# Tuning a nanobody against UPF0145 protein BLi01945/BL05168

The target, from Bacillota: MIIVTTDTIANQNIVEVKGLVTSSIVQSRNIGKDILSGLKSVIGGELKNYTQMLEDSKKAVRERLVNQAEELGANAIVGLRFELSAGQGTSELIGYGTAVVIG

The starting nanobody, numbered sequentially: EVQLQASGGGLVQAGGSLRLSCAASGSISSIHSMAWYRQSPGKERELVAKSSAGSKYYADSVKGRFTISNDAAKNTVDLQMNSLKPEDTAVYYCNARLFIEVGSGYRLEEVWGQGTQVTVSS

Co-folded model of the target and the binder:
Amino acid sequence: MIIVTTDTIANQNIVEVKGLVTSSIVQSRNIGKDILSGLKSVIGGELKNYTQMLEDSKKAVRERLVNQAEELGANAIVGLRFELSAGQGTSELIGYGTAVVIG
Amino acid sequence: EVQLQASGGGLVQAGGSLRLSCAASGSISSIHSMAWYRQSPGKERELVAKSSAGSKYYADSVKGRFTISNDAAKNTVDLQMNSLKPEDTAVYYCNARLFIEVGSGYRLEEVWGQGTQVTVSS
Repeated sequence: MIIVTTDTIANQNIVEVKGLVTSSIVQSRNIGKDILSGLKSVIGGELKNYTQMLEDSKKAVRERLVNQAEELGANAIVGLRFELSAGQGTSELIGYGTAVVIG
Repeated sequence: EVQLQASGGGLVQAGGSLRLSCAASGSISSIHSMAWYRQSPGKERELVAKSSAGSKYYADSVKGRFTISNDAAKNTVDLQMNSLKPEDTAVYYCNARLFIEVGSGYRLEEVWGQGTQVTVSS
């Protein structure tokens, strides 16, 4: 499945729009709040535990979007976006895009 | 344009109840979440309650007293506020994250309503 963040795919024609695909993962830890509230004071180091959790979440959401697009009869996703939404004691990674048929 | 219209605020005595309502209007493809926030003077705006994908979240300070409910057919979210306390006094804001069509694609947008004042007297 071809997946792009652009609205078009170079040298390909979109022949049919199948619709919105979207999925999200809610974690019991508020990653966005932790980053904003002062973890920036950590000198010289990446927050590797949060990085790994985000990478795993992106992978899971991407797989769910692909499955939804395949169920719709699509062969590509355009306009892929990820957004992080912070809440009290949780965070949500939202993925979405437009399932299409390229021909 | 998507707009949120909040209503139902007012003055109430401690121990009383109020029901806030928020209606979304405009060209909406689907609603991801709707929520209520509040802000007291000199304080940061805080999440009070949120309804998202069949899940509901409540701030600890309101849990057991406030109930969020939504009507997907009417694109509304209500906040039933029971056993009100003076510390619940604030401007209450509704918030939505929702998908709109842009060309042949979609964007997730965040929209805020106007505040409605809730005042709880002792």

All structures and binding effects here are model predictions, so experiments might show something different.

## Step 1: R107F

Problem: What happens when the binder's CDR3 takes R107F?

Solution: Predicted binding is much weaker. R107 sits near the target's like-charged R81, so removing its charge looks attractive, yet the variant cannot be placed reliably. The old contact does not explain this.

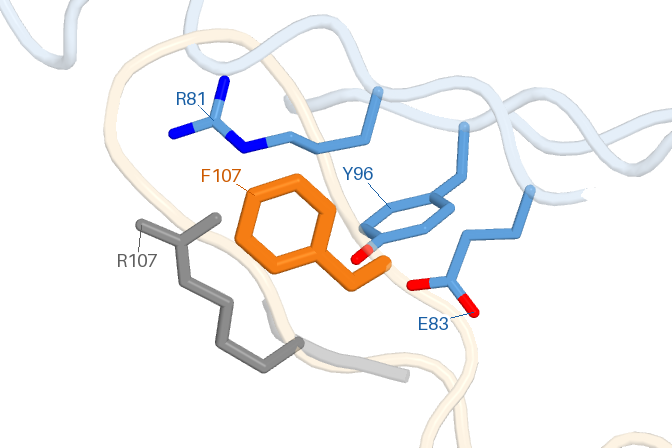
R107F overlaid on the earlier pose near target R81, E83 and Y96, with the old side chain gray, the new orange and target residues blue. Here and below, any dashes link polar atoms that lie close in one sampled model; some don't hold up in repeat predictions, and the text doesn't count them.

## Step 2: Y106Q

Problem: How does the neighboring CDR3 mutation Y106Q fare?

Solution: Predicted affinity is far lower. Y106 rests against target G19, L20 and T98, and with glutamine no dependable binding mode emerges. A flexible, polar side chain probably covers this strand surface less well than a flat ring.

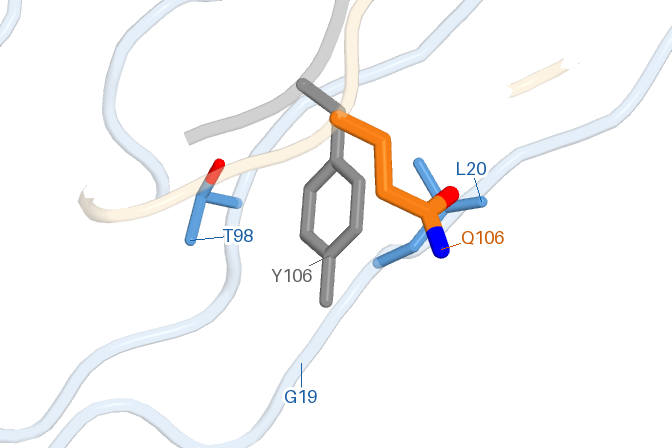
Y106Q overlaid on the earlier pose, with target G19, L20 and T98.

## Step 3: F99H and L108F

Problem: What do F99H and L108F do together in CDR3?

Solution: The pair is predicted to destabilize the complex greatly, leaving its arrangement uncertain. F99 lies against target L20, T22 and Y96. L108 contacts target E83, I94 and Y96, and its backbone hydrogen-bonds to Y96. Added polarity at 99 or bulk at 108 could be responsible.

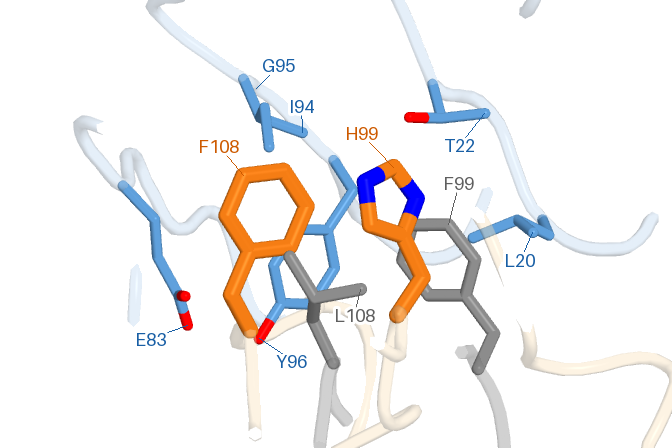
F99H and L108F overlaid on the earlier pose, with target L20, T22, E83, I94 and Y96.

## Step 4: L108Y

Problem: What follows from the binder mutation L108Y alone?

Solution: The predicted effect is strongly negative, and no trustworthy pose results. Leucine's place beside target I94 and Y96 may not accommodate a ring without disturbing the backbone hydrogen bond.

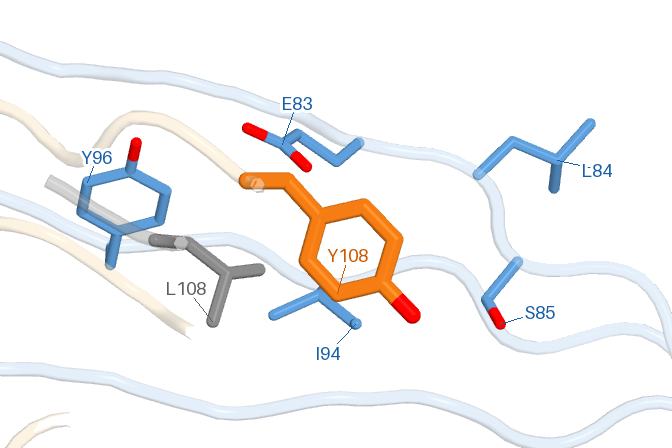
L108Y overlaid on the earlier pose, with target E83, I94 and Y96.

## Step 5: F99I

Problem: How does the binder respond to F99I?

Solution: Predicted binding is weaker. Isoleucine still reaches target L20, T22 and Y96, but binder Y106 loses target G19, while binder Y57 gains target G89. The smaller, branched side chain may seat the loop differently.

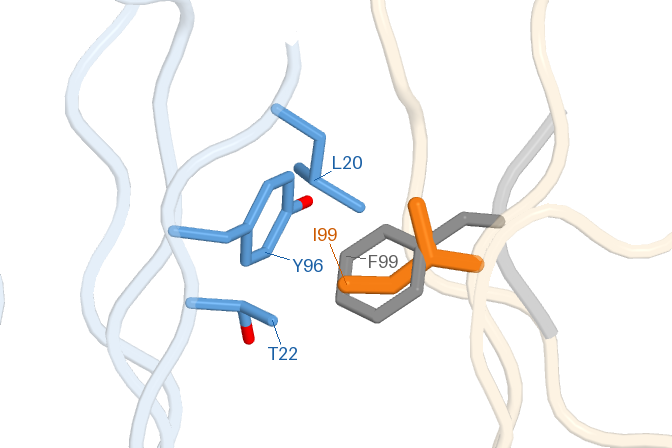
F99I with target L20, T22 and Y96.

## Step 6: Y57H

Problem: What does Y57H do in CDR2?

Solution: Predicted affinity is much lower, and the binder's placement becomes unclear. Y57 only grazes target T90 in the starting design, too little to explain so large an effect.

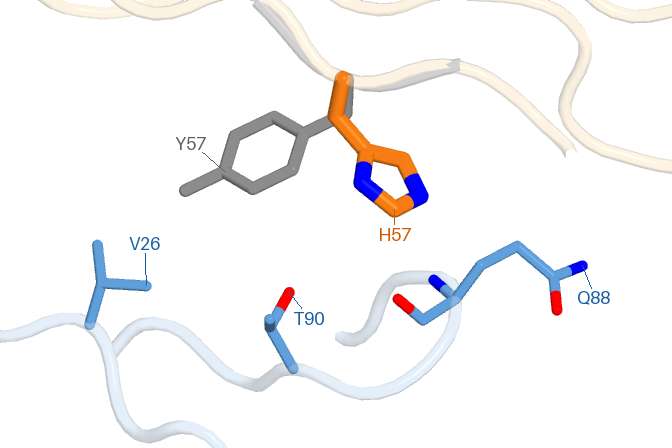
Y57H overlaid on the earlier pose, with target V26, Q88 and T90.

## Step 7: S30M

Problem: What is the effect of S30M in CDR1?

Solution: It is predicted to stabilize the complex, and joins the running best. Serine hardly reaches target L20, whereas methionine settles against both L20 and T22. Its longer nonpolar chain probably extends the patch that binder F99 covers.

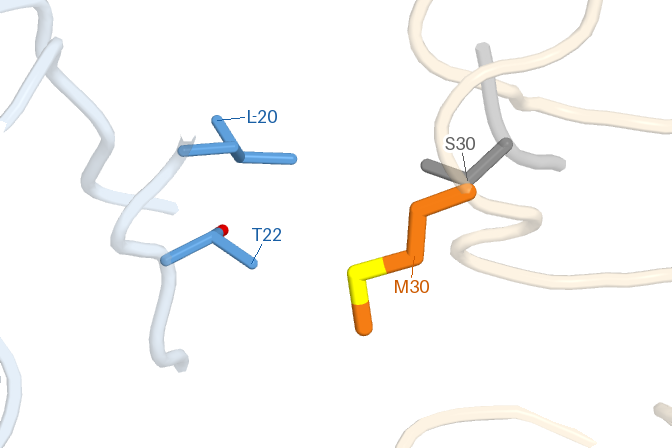
S30M with target L20 and T22.

## Step 8: S104F and G105T

Problem: How do S104F and G105T fare together in CDR3?

Solution: Predicted affinity is higher, and both mutations are carried forward. S104 only skims target V17 and T98, and G105 skims T98. Now F104 meets target D7, I14 and V17, while T105 meets D7 and T98. Greater surface coverage is a likely reason, though neither mutation is tested alone.

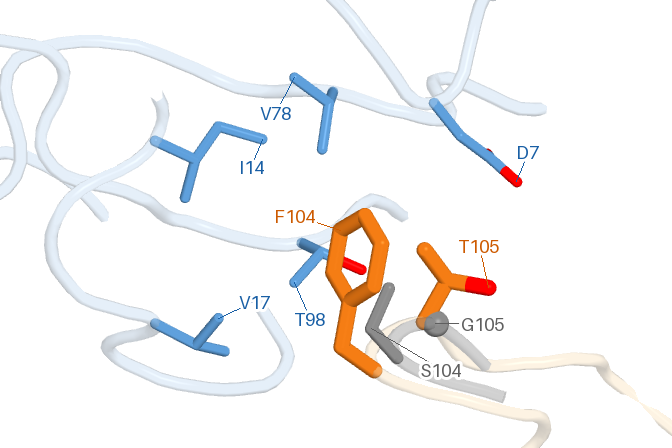
S104F and G105T with target D7, I14, V17 and T98.

## Step 9: F99I and Y106R

Problem: What happens when the running best takes F99I with Y106R?

Solution: The predicted effect is heavily negative, with no reliable pose. Both rings flanking target L20 are gone. F99I alone is unfavorable in the starting design, and a charge at 106 may add to the cost.

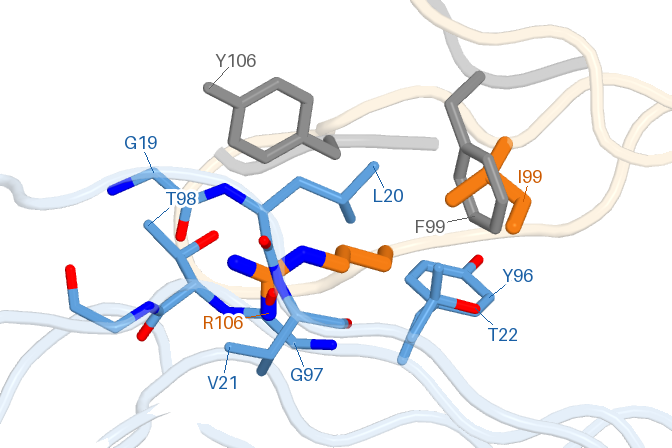
F99I and Y106R overlaid on the earlier pose, with target G19, L20, T22, Y96 and T98.

## Step 10: F99L and L108F

Problem: What if the binder's leucine and phenylalanine trade places, through F99L and L108F?

Solution: Predicted binding is far weaker, and the complex is modelled with little certainty. Both original residues contact target Y96. The swap preserves overall hydrophobicity, suggesting that shape matters at one or both positions.

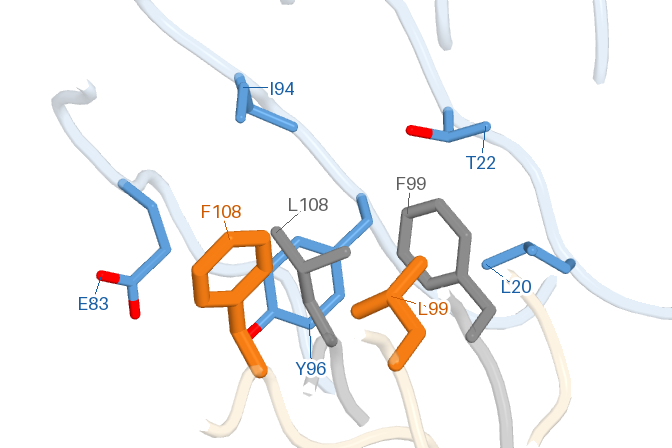
F99L and L108F with target L20, T22, E83, I94 and Y96.

## Step 11: H32R and F99W

Problem: What comes of combining H32R in CDR1 with F99W in CDR3?

Solution: Predicted affinity is far lower, and no convincing pose remains. H32 hydrogen-bonds to target E92 and touches I94, while F99 covers target L20, T22 and Y96. Arginine could in principle pair with E92, but either larger side chain may crowd the interface.

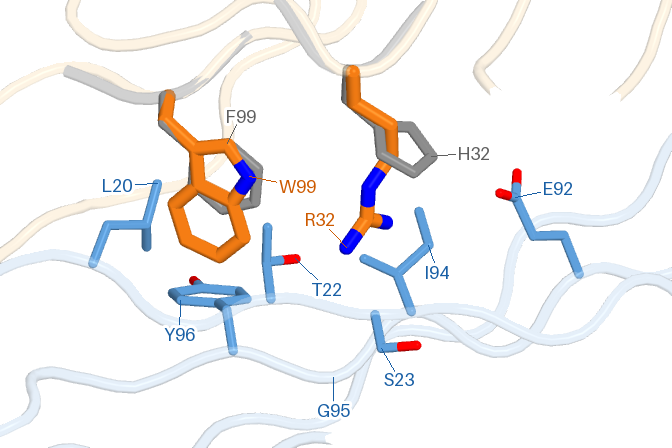
H32R and F99W overlaid on the earlier pose, with target L20, T22, E92, I94 and Y96.

## Step 12: I100V

Problem: What does I100V do in CDR3?

Solution: Predicted binding is essentially unchanged, so the running best keeps isoleucine. Neither side chain makes lasting contact with the target. The salt bridge from binder R97 to target E83 disappears without evident cost.

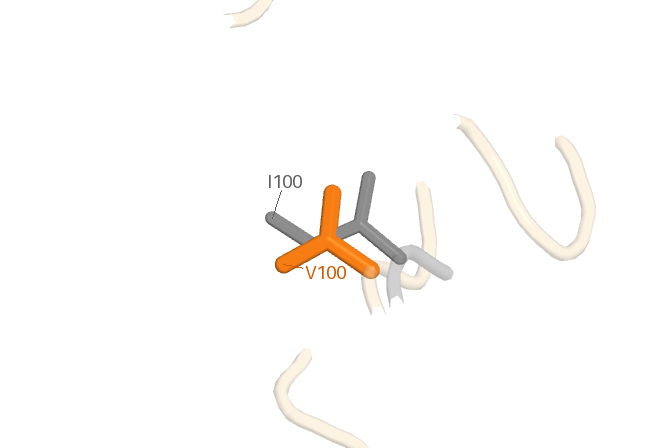
I100V, with no target residue near enough to be drawn.

## Step 13: H32N

Problem: How does H32N fare in CDR1?

Solution: The predicted effect is positive, and N32 enters the running best. Asparagine keeps the hydrogen bond to target E92 and the contact with I94. Binder S52 gains a hydrogen bond to E92, and binder Y57 and R97 gain contacts with target G89 and S85, respectively. The compact amide may let neighboring loops settle closer.

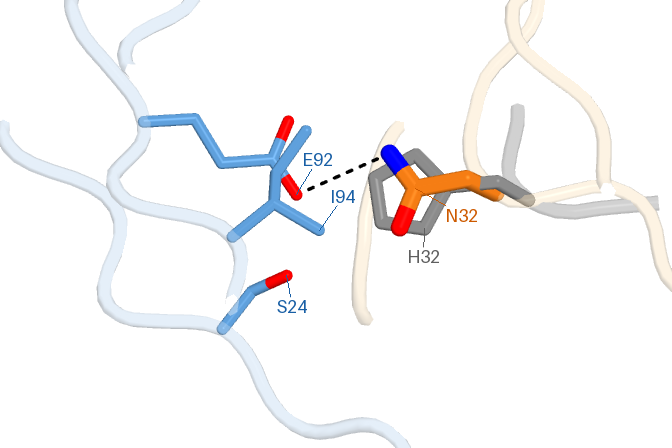
H32N with target S24, E92 and I94.

## Step 14: Y57K

Problem: What is the effect of Y57K in CDR2?

Solution: It is predicted to destabilize the complex considerably. Y57 now hydrogen-bonds to the backbone of target Q88 and lies against G89 and T90. Lysine keeps the bond and T90 but loses G89. Binder N32 also loses target I94, and binder S52 its bond to target E92. Tyrosine's broad ring may steady this region in a way neither lysine nor histidine can.

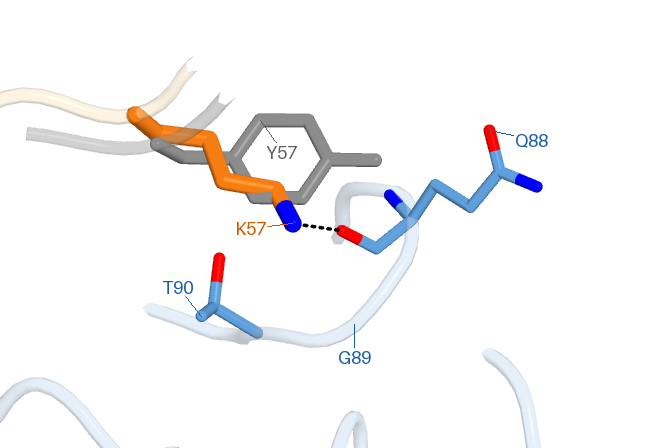
Y57K with target Q88, G89 and T90.

## Step 15: N32M

Problem: How does the running best respond to N32M?

Solution: Predicted binding is much weaker. Methionine still touches target I94 but gives up the hydrogen bond to E92. Binder S52 loses E92 too, and binder R97 loses its bond and contact with target S85. The site appears to need a compact hydrogen-bond donor.

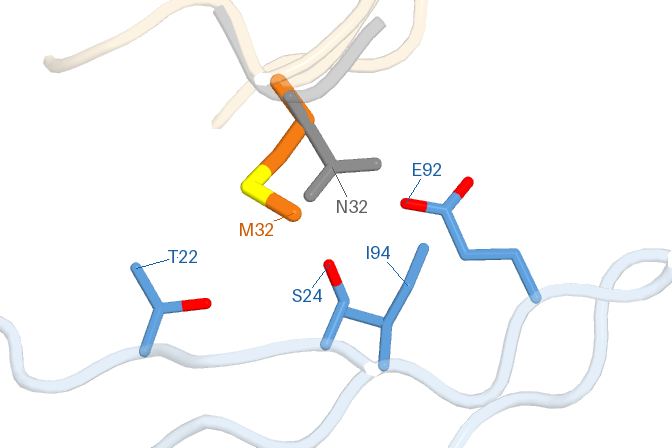
N32M with target T22, S24, E92 and I94.

## Step 16: R97F

Problem: What does R97F do in CDR3?

Solution: Predicted affinity is far lower, and the binding mode becomes uncertain. R97 touches and hydrogen-bonds to target S85. Phenylalanine cannot make that bond and probably suits this polar spot poorly.

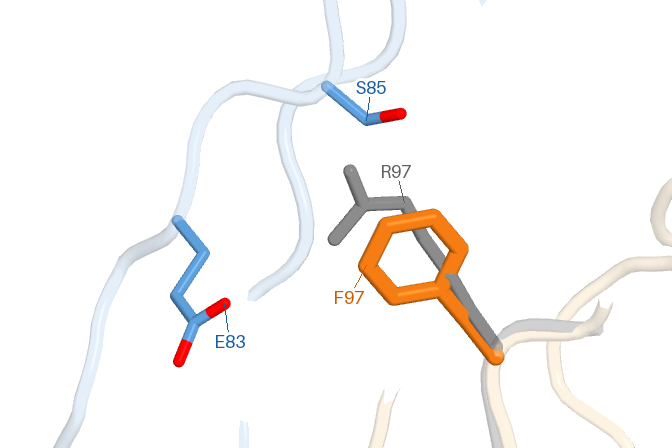
R97F overlaid on the earlier pose, with target E83 and S85.

## What this target wants from a binder

The overall best comes from step 13 and carries S30M, H32N, S104F and G105T. Its predicted binding is much stronger than the starting design's, with moderate confidence in the modelled interface.

Its sequence: EVQLQASGGGLVQAGGSLRLSCAASGSISMINSMAWYRQSPGKERELVAKSSAGSKYYADSVKGRFTISNDAAKNTVDLQMNSLKPEDTAVYYCNARLFIEVGFTYRLEEVWGQGTQVTVSS

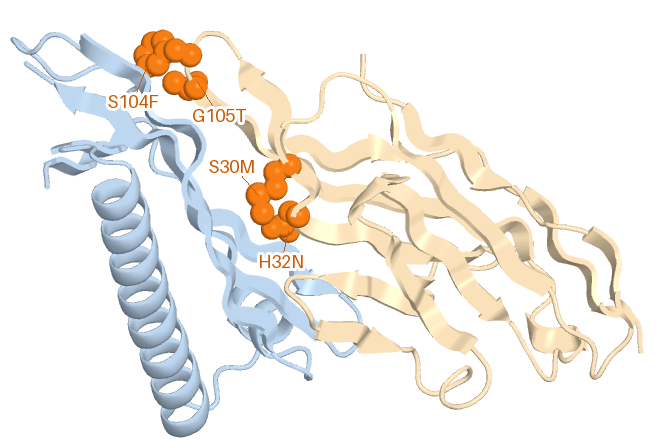
The final complex, with the target pale blue, the binder pale orange and the changed side chains as orange spheres.

The predictions favor nonpolar coverage of the target's strands around L20, T22, I94 and Y96: aromatic rings at binder positions 99 and 106, leucine at 108 and methionine at 30. Binder F104 and T105 together extend coverage toward target D7, I14 and V17.

On the polar side, they favor compact N32 at target E92, which also engages binder K50 and S52. They also favor binder Y57 along target Q88 to T90, R97 at target S85, and R107, which forms a salt bridge with target D7 in the final model despite nearby R81.

The predictions argue against rings at binder positions 97, 107 and 108, long side chains at 32, and the tested replacements of Y57, F99 and Y106.